Interviewer: What surface of the target does this binder cover?

Designer: Mostly loops, rich in proline, valine and isoleucine, on an inducible metalloproteinase inhibitor protein-like sequence from Ostrinia, possibly a single domain. The structures and binding effects here are all computed, not measured in a laboratory.

Interviewer: The target sequence is: MAVQFKFLVVLVLVFYANSASCDESPCPDGETLSSCAPVGCDAEYCPLSEYAPQTCPESIECLPGCVCGFNRHRDRITDECILTADCPPFPCEGPNENYDACPPVCPGETCTDFLNNSTCPKYHIGIVVPCKPACRCDKGYNRDPTGICVNSAECTL

The starting design, a 65-residue minibinder with four helices, is: GLQREDIDYFDKNPEFTKEVIERFLDYPPFESKKFLKKLEKNPKETIKEFKEFIIKFAEENGLLQ

Co-folded model of the target and the binder:
């Protein structure tokens, strides 16, 4: 009786193990499974500048694998997926601008946006939109057509 | 979280919708390049498809209000 019970338990465990072997947890915390993980694509890493390439060439082969989850980038030192807001800030080279880890999608910061008094939806949408670190004009400044942050009073159409 | 008025805004503001899609360029599970190409060809249908994605995405992440 004890031998038969243990044999039945082993058979059941082997059966369940076979069924469960296909659902191995695929990704560590902070990562998510993608059917097309971009191999050799720098865009997954914390950006080094505002204009770092965000593209992986369309010809890059991709394989199923783990990528950083929403609003995360890989730390370039540890290779861990960290919150995008925790990425090291990159320097901003223009006057009257500073690094913003998660600038709003709207309103834009151009002189045209300022002069048109552009309006935006409630910022609840910002919670579901990935952060894109950028250099943003300081309060009271807007970007002229050459991309320079000028005093908002100097904006012209 | 994401509210219904935010979802309705996508239909009325194609340029805003495009900018939101572009924010997902760094998030490979969402294929932003495909959406941007479809947006050029079929704006209404593509915005509808994106709204379905963003609602589902918000639900899965506990961000829908």
């Amino acid at each position: 009786m004890a031998v038969q019970f243990k044999f039945l338990v082993v058979l059941v465990l082997v059966f369940y193990a076979n069924s469960a072997s296909c659902d191995e947890s695929p990704c560590p915390d902070g990562e998510t499974l993608s059917s097309c993980a971009p191999v050799g694509c720098d865009a997954e890493y914390c950006p080094l500048s505002e204009y770092a390439p965000q593209t992986c060439p369309e010809s890059i082969e991709c394989l199923p694998g783990c990528v950083c989850g929403f609003n995360r980038h890989r730390d370039r030192i540890t290779d861990e997926c960290i919150l995008t807001a925790d990425c090291p800030p990159f320097p901003c080279e223009g006057p009257n601008e500073n690094y913003d880890a998660c600038p709003p999608v709207c309103p834009g910061e151009t002189c045209t946006d300022f002069l048109n008094n552009s309006t935006c939806p409630k910022y609840h949408i910002g919670i579901v939109v990935p952060c894109k670190p950028a250099c943003r004009c300081d309060k009271g400044y807007n970007r002229d057509p050459t991309g320079i942050c000028v005093n908002s009073a100097e904006c012209t159409l | 979280g994401l509210q219904r008025e935010d979802i309705d805004y996508f239909d009325k503001n194609p340029e805003f919708t495009k900018e939101v899609i572009e924010r997902f360029l760094d998030y490979p599970p969402f294929e932003s390049k495909k959406f941007l190409k479809k947006l050029e060809k079929n704006p209404k249908e593509t915005i509808k498809e994106f709204k379905e994605f963003i609602i589902k995405f918000a639900e899965e992440n506990g961000l829908l209000q």

Each variant is made from the best design so far, the reference, and compared with it. What does F16L do in the second helix?

Designer: It is predicted to be neutral. The binder's Phe16 lies against target Val105, Cys106 and Ile125, while the smaller leucine keeps only Val105. That seems to be enough in this pose, and the starting design remains the reference.

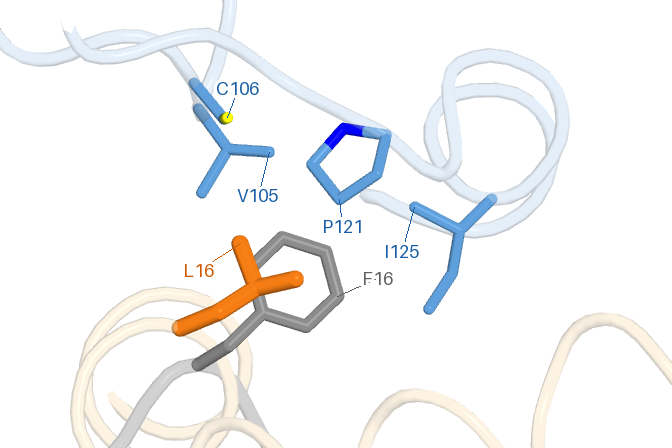
F16L beside target Val105, Cys106, Pro121 and Ile125, with the old side chain gray, the new one orange and target residues blue. In every panel, a dashed line is a polar contact in that particular model; the text counts only contacts that most of the models share.

Interviewer: What about Y9V, F10Y, P28Y and F35R together?

Designer: Predicted affinity increases, and this becomes the reference. The pose shifts. In the binder's first helix, Val9 keeps target Pro121 and adds Tyr123, while Tyr10 meets target Ile127 where phenylalanine met Ile125. Binder Pro28 rested on target Pro38, but Tyr28 only grazes Cys68, and position 35 has no lasting contact either way. No single substitution can take the credit.

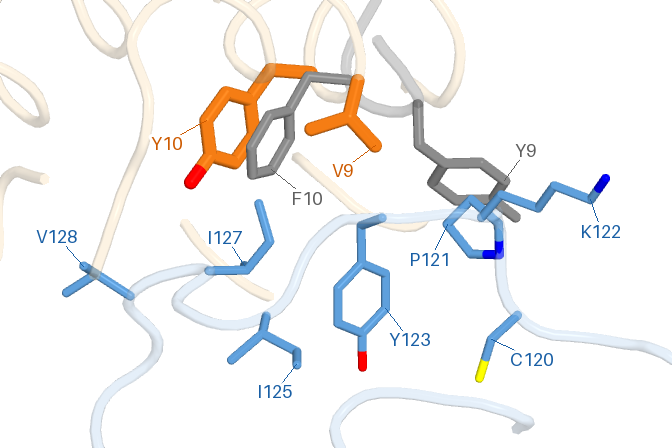
Y9V and F10Y near target Pro121, Tyr123, Ile125 and Ile127.

Interviewer: And D6E, in the first helix?

Designer: Predicted affinity is essentially unchanged, so the reference stays. Binder Asp6 hydrogen bonds to target His124 and leans against it. The longer glutamate keeps the charge and bonds to that histidine's backbone instead, apparently an even trade.

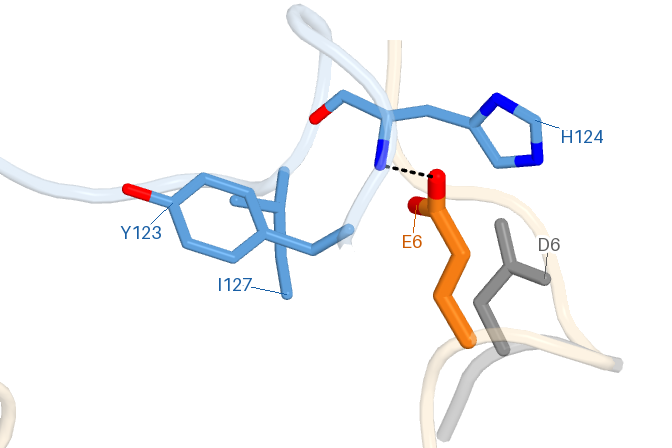
D6E with target Tyr123, His124 and Ile127.

Interviewer: How does the combination of G1A, Y27F, P29V and L63R fare?

Designer: It is expected to be a weaker binder and is dropped. Without its hydroxyl, binder residue 27 moves from target Asn71 and His73 to Gly69, Phe70 and Pro130. Val29 loses proline's contact with target Cys41. Binder Leu63 covered target Phe70 and Val128, whereas charged arginine only brushes Val128, and position 1 stays marginal. Lost nonpolar packing may be responsible, but the substitutions cannot be separated.

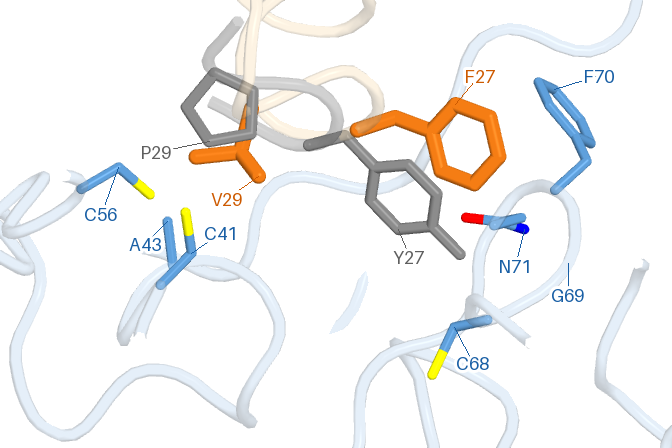
Y27F and P29V among target Cys41, Ala43, Cys56, Gly69, Phe70 and Asn71.

Interviewer: What happens with F30K, in the loop after the second helix?

Designer: The modelled interaction stays about as strong. The binder's ring sat on target Cys36, Ser59 and Cys62, and lysine only skims Glu58, Ile60 and Cys62. That packing looks dispensable, though the reference keeps phenylalanine.

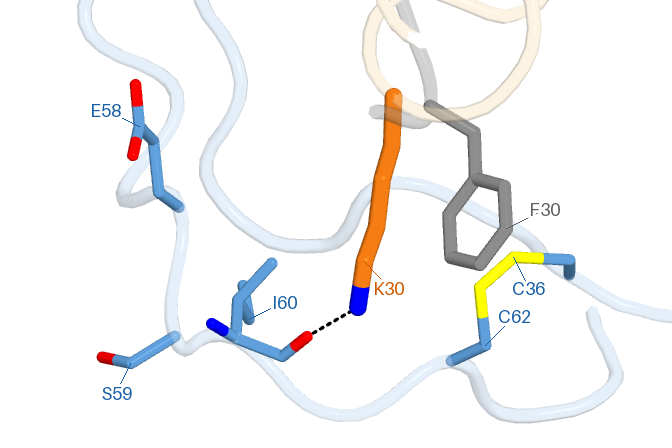
F30K near target Cys36, Glu58, Ser59, Ile60 and Cys62.

Interviewer: And N61V, in the fourth helix?

Designer: This is predicted to be neutral and is not kept. Binder Asn61 hardly reaches target Phe70, while valine settles against it. A nonpolar group suits that ring, but binder Tyr27 loses target Asn71 and His73, and no net benefit emerges.

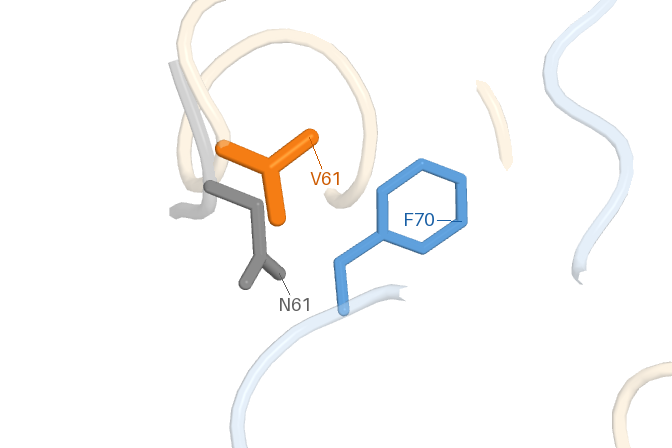
N61V next to target Phe70.

Interviewer: What does the loop substitution P29L do on its own?

Designer: Predicted affinity decreases sharply, and the variant is discarded. Binder Pro29 nestles against target Cys41, Ala43 and Cys56; with leucine, the complex has no reliable placement. Proline is compact and restricts the backbone, so I infer that its fit or its hold on the loop matters. The earlier valine, in a variant also computed to be unfavorable, is consistent with that.

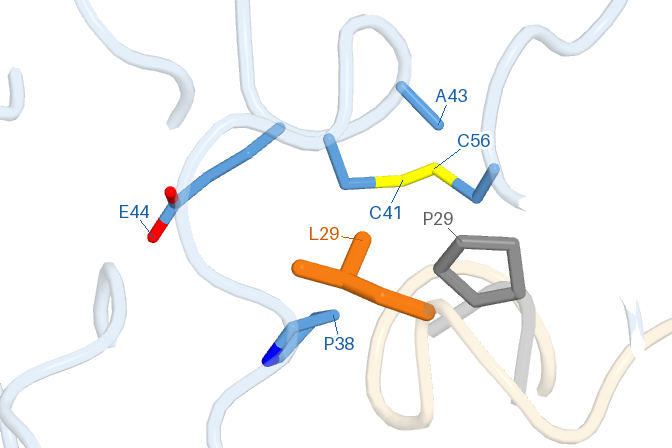
P29L with target Pro38, Cys41, Ala43 and Cys56.

Interviewer: What about L2A, near the amino terminus?

Designer: It is computed to make little difference, and leucine stays. Binder Leu2 makes a backbone-to-backbone hydrogen bond with target Gly126, whereas alanine is only loosely in touch with that glycine. This end of the chain seems to contribute little.

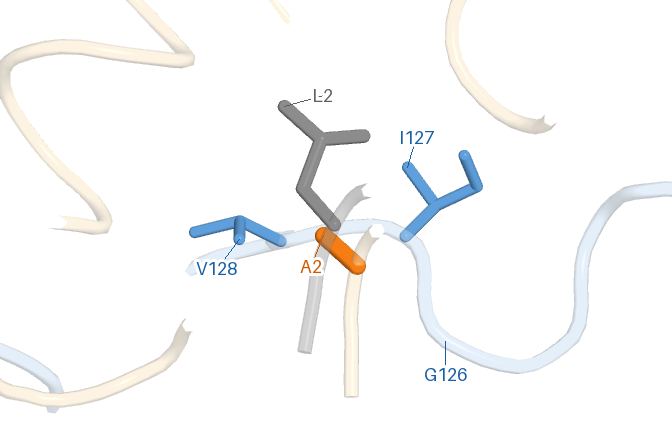
L2A beside target Gly126, Ile127 and Val128.

Interviewer: How about F16Y?

Designer: Predicted affinity holds level, leaving the reference as it is. In this pose, binder Phe16 lies among target Val105, Cys106, Pro121, Tyr123 and Ile127. Tyrosine keeps that arrangement, exchanging Tyr123 for His124. Its hydroxyl finds no hydrogen bond on the target, which may be why it adds nothing.

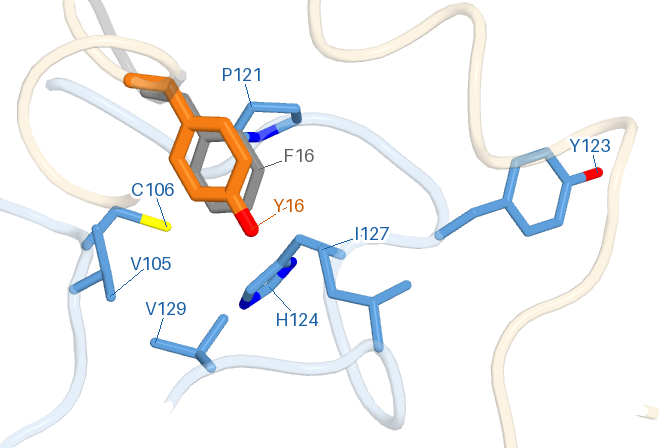
F16Y among target Val105, Cys106, Pro121, Tyr123, His124 and Ile127.

Interviewer: What comes of N13Y, V20E, D26E and I54L together?

Designer: The set is computed to be strongly unfavorable and is rejected. No trustworthy pose emerges. In the reference, binder Asn13 touches target Pro121, Val20 touches Val129, Ile54 touches Val128, and Asp26 forms a salt bridge with target Lys132. Putting glutamate's charge against nonpolar Val129 is a plausible cause, but it is not tested alone.

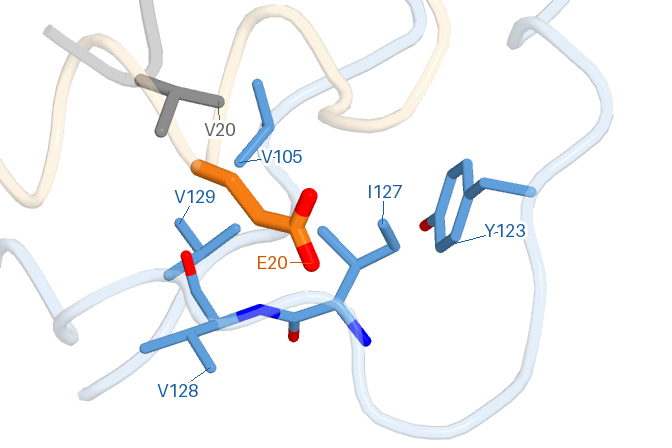
V20E, with the variant laid onto the earlier design's pose, near target Val105, Ile127, Val128 and Val129.

Interviewer: And Y27W, in the second helix?

Designer: It is expected to bind about as well as the reference, which stands. Binder Tyr27 rests on target Asn71 and His73. The larger tryptophan also covers target Gly69, Phe70 and Pro130 and hydrogen bonds to the backbone of Gly69 and Arg72. There is evidently room for it, but the contacts do not explain the lack of gain.

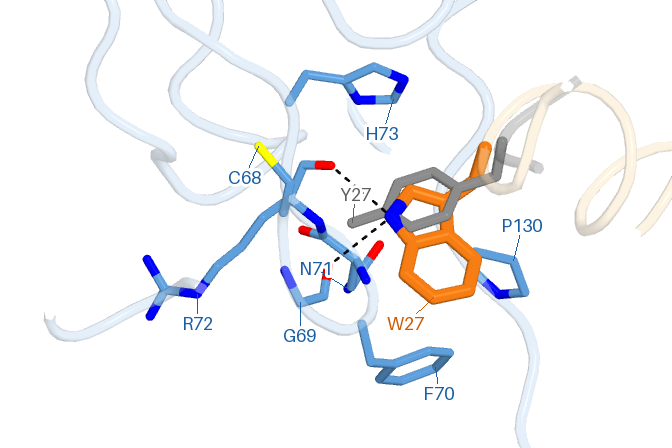
Y27W with target Gly69, Phe70, Asn71, Arg72, His73 and Pro130.

Interviewer: What does N61Y do?

Designer: The modelled interaction gets neither stronger nor weaker, so asparagine stays. Where it just grazed target Phe70, tyrosine spreads over Thr32, Val67, Gly69 and Phe70 and bonds to the Cys68 backbone. As with valine here, binder Tyr27 loses target Asn71 and His73, so the contacts may be redistributed more than improved.

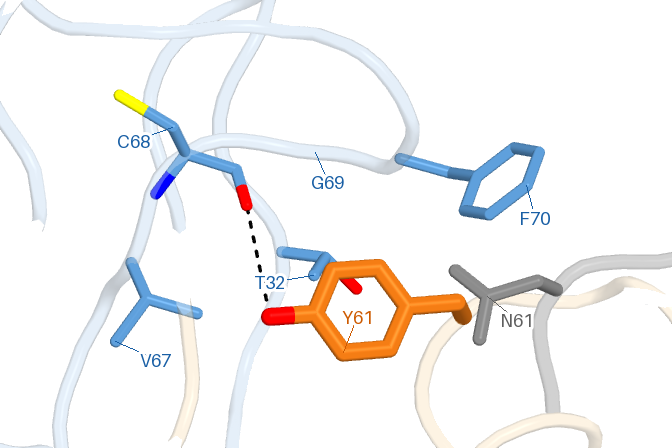
N61Y against target Thr32, Val67, Cys68, Gly69 and Phe70.

Interviewer: What about D6Q?

Designer: It is predicted to be neutral and is left behind. Glutamine gives up aspartate's hold on target His124, bonding to the Ile125 backbone and touching Ile127 instead. Together with the glutamate result, this suggests that binder position 6 needs no negative charge and can use different hydrogen-bond partners.

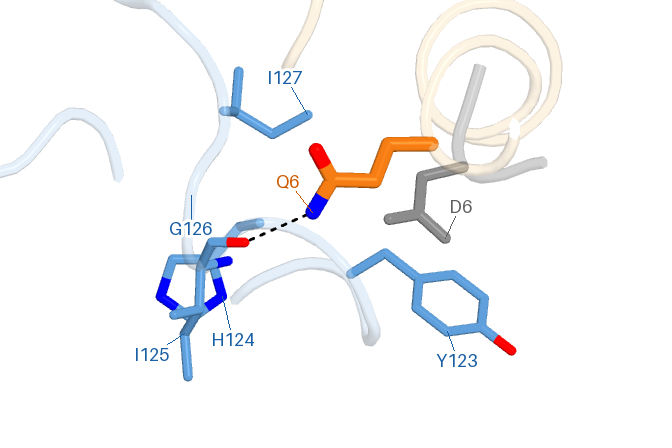
D6Q near target His124, Ile125 and Ile127.

Interviewer: And F24M, in the second helix?

Designer: Predicted affinity stays about the same, and so does the reference. Binder Phe24 sits on target Val128 and Pro130; methionine keeps Pro130 and trades Val128 for Phe70. A flexible nonpolar chain can apparently stand in for the ring.

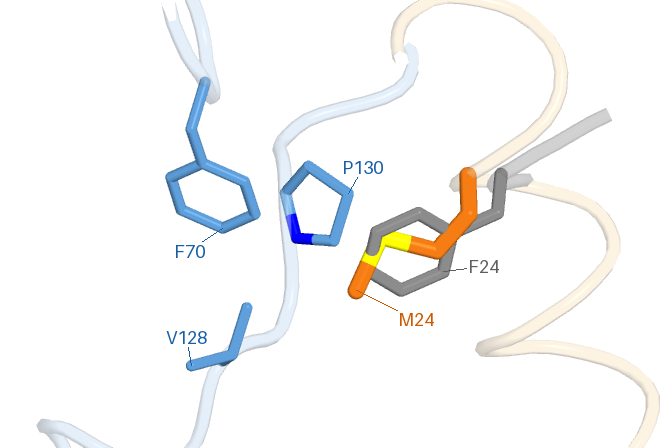
F24M with target Phe70, Val128 and Pro130.

Interviewer: How do L2V, D6F, N13K and E19L fare together?

Designer: They are predicted to be severely deleterious, and none is kept. The binder can no longer be placed with confidence. In the reference, its Leu2 and Asp6 hydrogen bond to target Gly126 and His124, while its Asn13 and Glu19 touch target Pro121 and Val105. Phenylalanine cannot make the side-chain hydrogen bonds available to the polar residues at position 6, but any of these substitutions could be responsible.

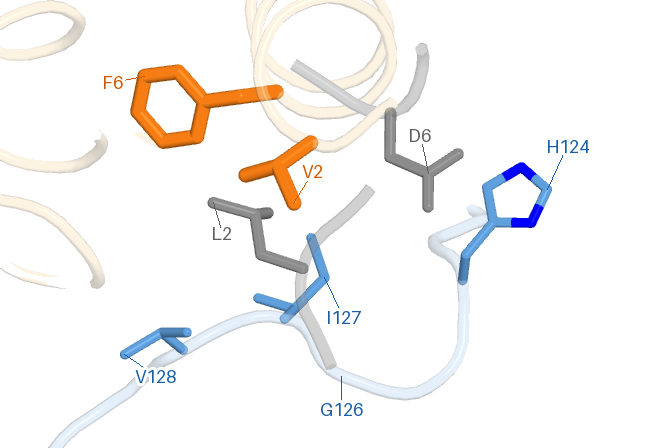
D6F and L2V, with the variant laid onto the earlier design's pose, near target His124, Gly126, Ile127 and Val128.

Interviewer: What happens with F30S?

Designer: The computed effect is negligible, and the reference is retained. Serine abandons the ring's contacts with target Cys36, Ser59 and Cys62 and just brushes Ile60. Like lysine, it suggests that binder position 30 bears little load.

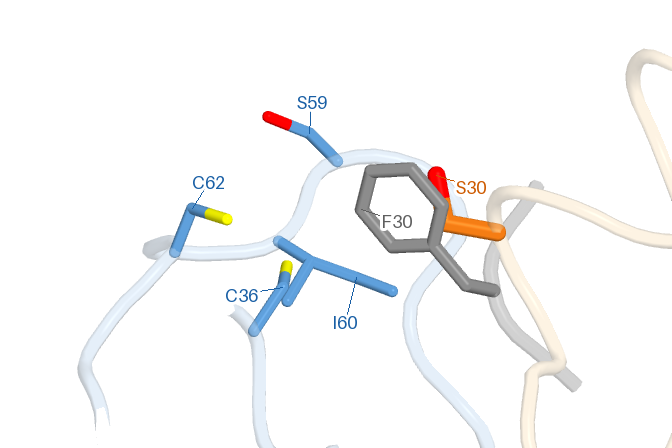
F30S near target Cys36, Ser59, Ile60 and Cys62.

Interviewer: And V9Y, which restores the starting residue?

Designer: The modelled interaction gets much stronger, making this the new reference. Binder Val9 touched target Pro121 and Tyr123. Tyrosine keeps both, reaches Ile127 and hydrogen bonds to the Pro121 backbone, while neighboring binder Tyr10 gains a bond to the target's Val128 backbone. A large ring that can also hydrogen bond seems to suit this loop. The earlier group containing Y9V may therefore have gained despite the valine.

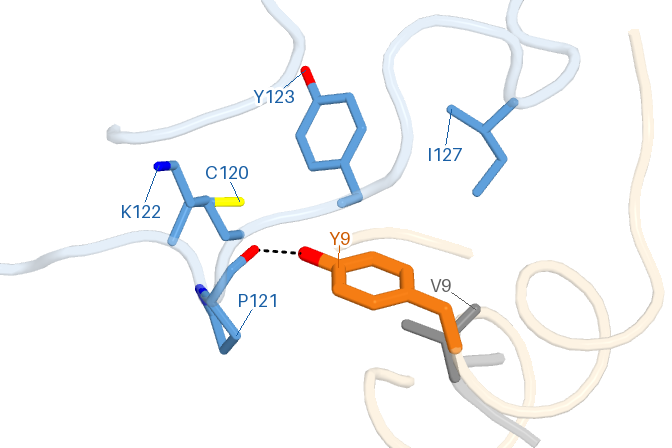
V9Y with target Pro121, Tyr123 and Ile127.

Interviewer: What about E22K, in the second helix?

Designer: Predicted affinity increases, so it becomes the reference. Neither glutamate nor lysine stays in contact with the target. Elsewhere, binder Pro29 gains target Cys41 and binder Phe24 loses target Phe70, which does not explain the result. Reversing the charge might act at long range or on the helix itself, but that is conjecture.

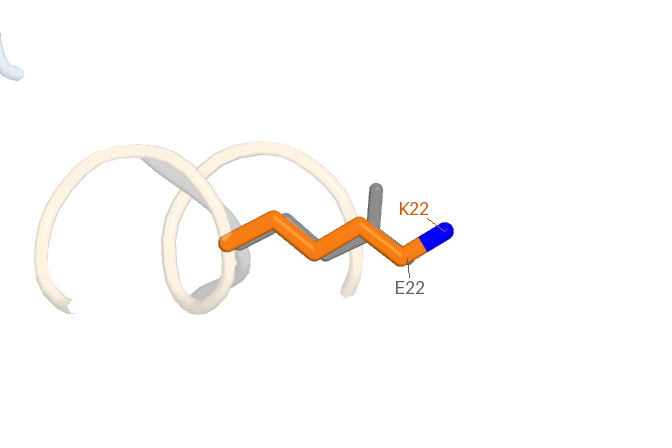
E22K, with no target residue close enough to be drawn.

Interviewer: Which design is best overall?

Designer: That one, which differs from the start by F10Y, E22K, P28Y and F35R. It is expected to be a far stronger binder, and its interface is predicted with confidence. Its sequence is: GLQREDIDYYDKNPEFTKEVIKRFLDYYPFESKKRLKKLEKNPKETIKEFKEFIIKFAEENGLLQ

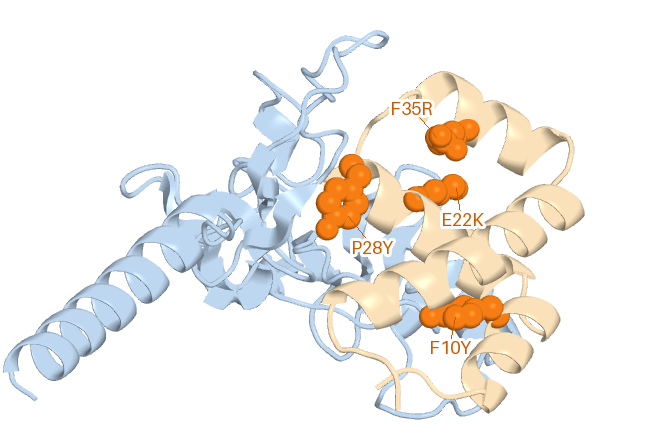
The whole final complex, with the target pale blue, the binder pale orange and side chains that differ from the start as orange spheres.

Interviewer: So what does this target want from a binder?

Designer: The predictions favor nonpolar packing combined with hydrogen bonds to the target's loop backbone, especially from Pro121 to Pro130. The clearest preferences are tyrosine over valine at binder position 9, and proline at 29 against target Cys41, Ala43 and Cys56. Lysine at 22 is favored too, for unclear reasons.

Binder Tyr10 and Arg23 supply further backbone bonds, to target Val128 and to Pro103 and Pro130, and binder Asp26 pairs with target Lys132, though none is tested alone. Nonpolar side chains at binder positions 16, 20, 24, 54, 57 and 63 cover target Val105, Ile127, Val128, Val129 and Phe70. Position 27 accepts tyrosine or tryptophan, and position 6 several polar residues, while 30 and 61 tolerate quite different side chains.

Above all, the predictions argue against replacing binder Pro29 with leucine or shrinking Tyr9 to valine. More tentatively, since the evidence comes from grouped substitutions, they discourage charge at binder positions 20 and 63 and a nonpolar ring at 6.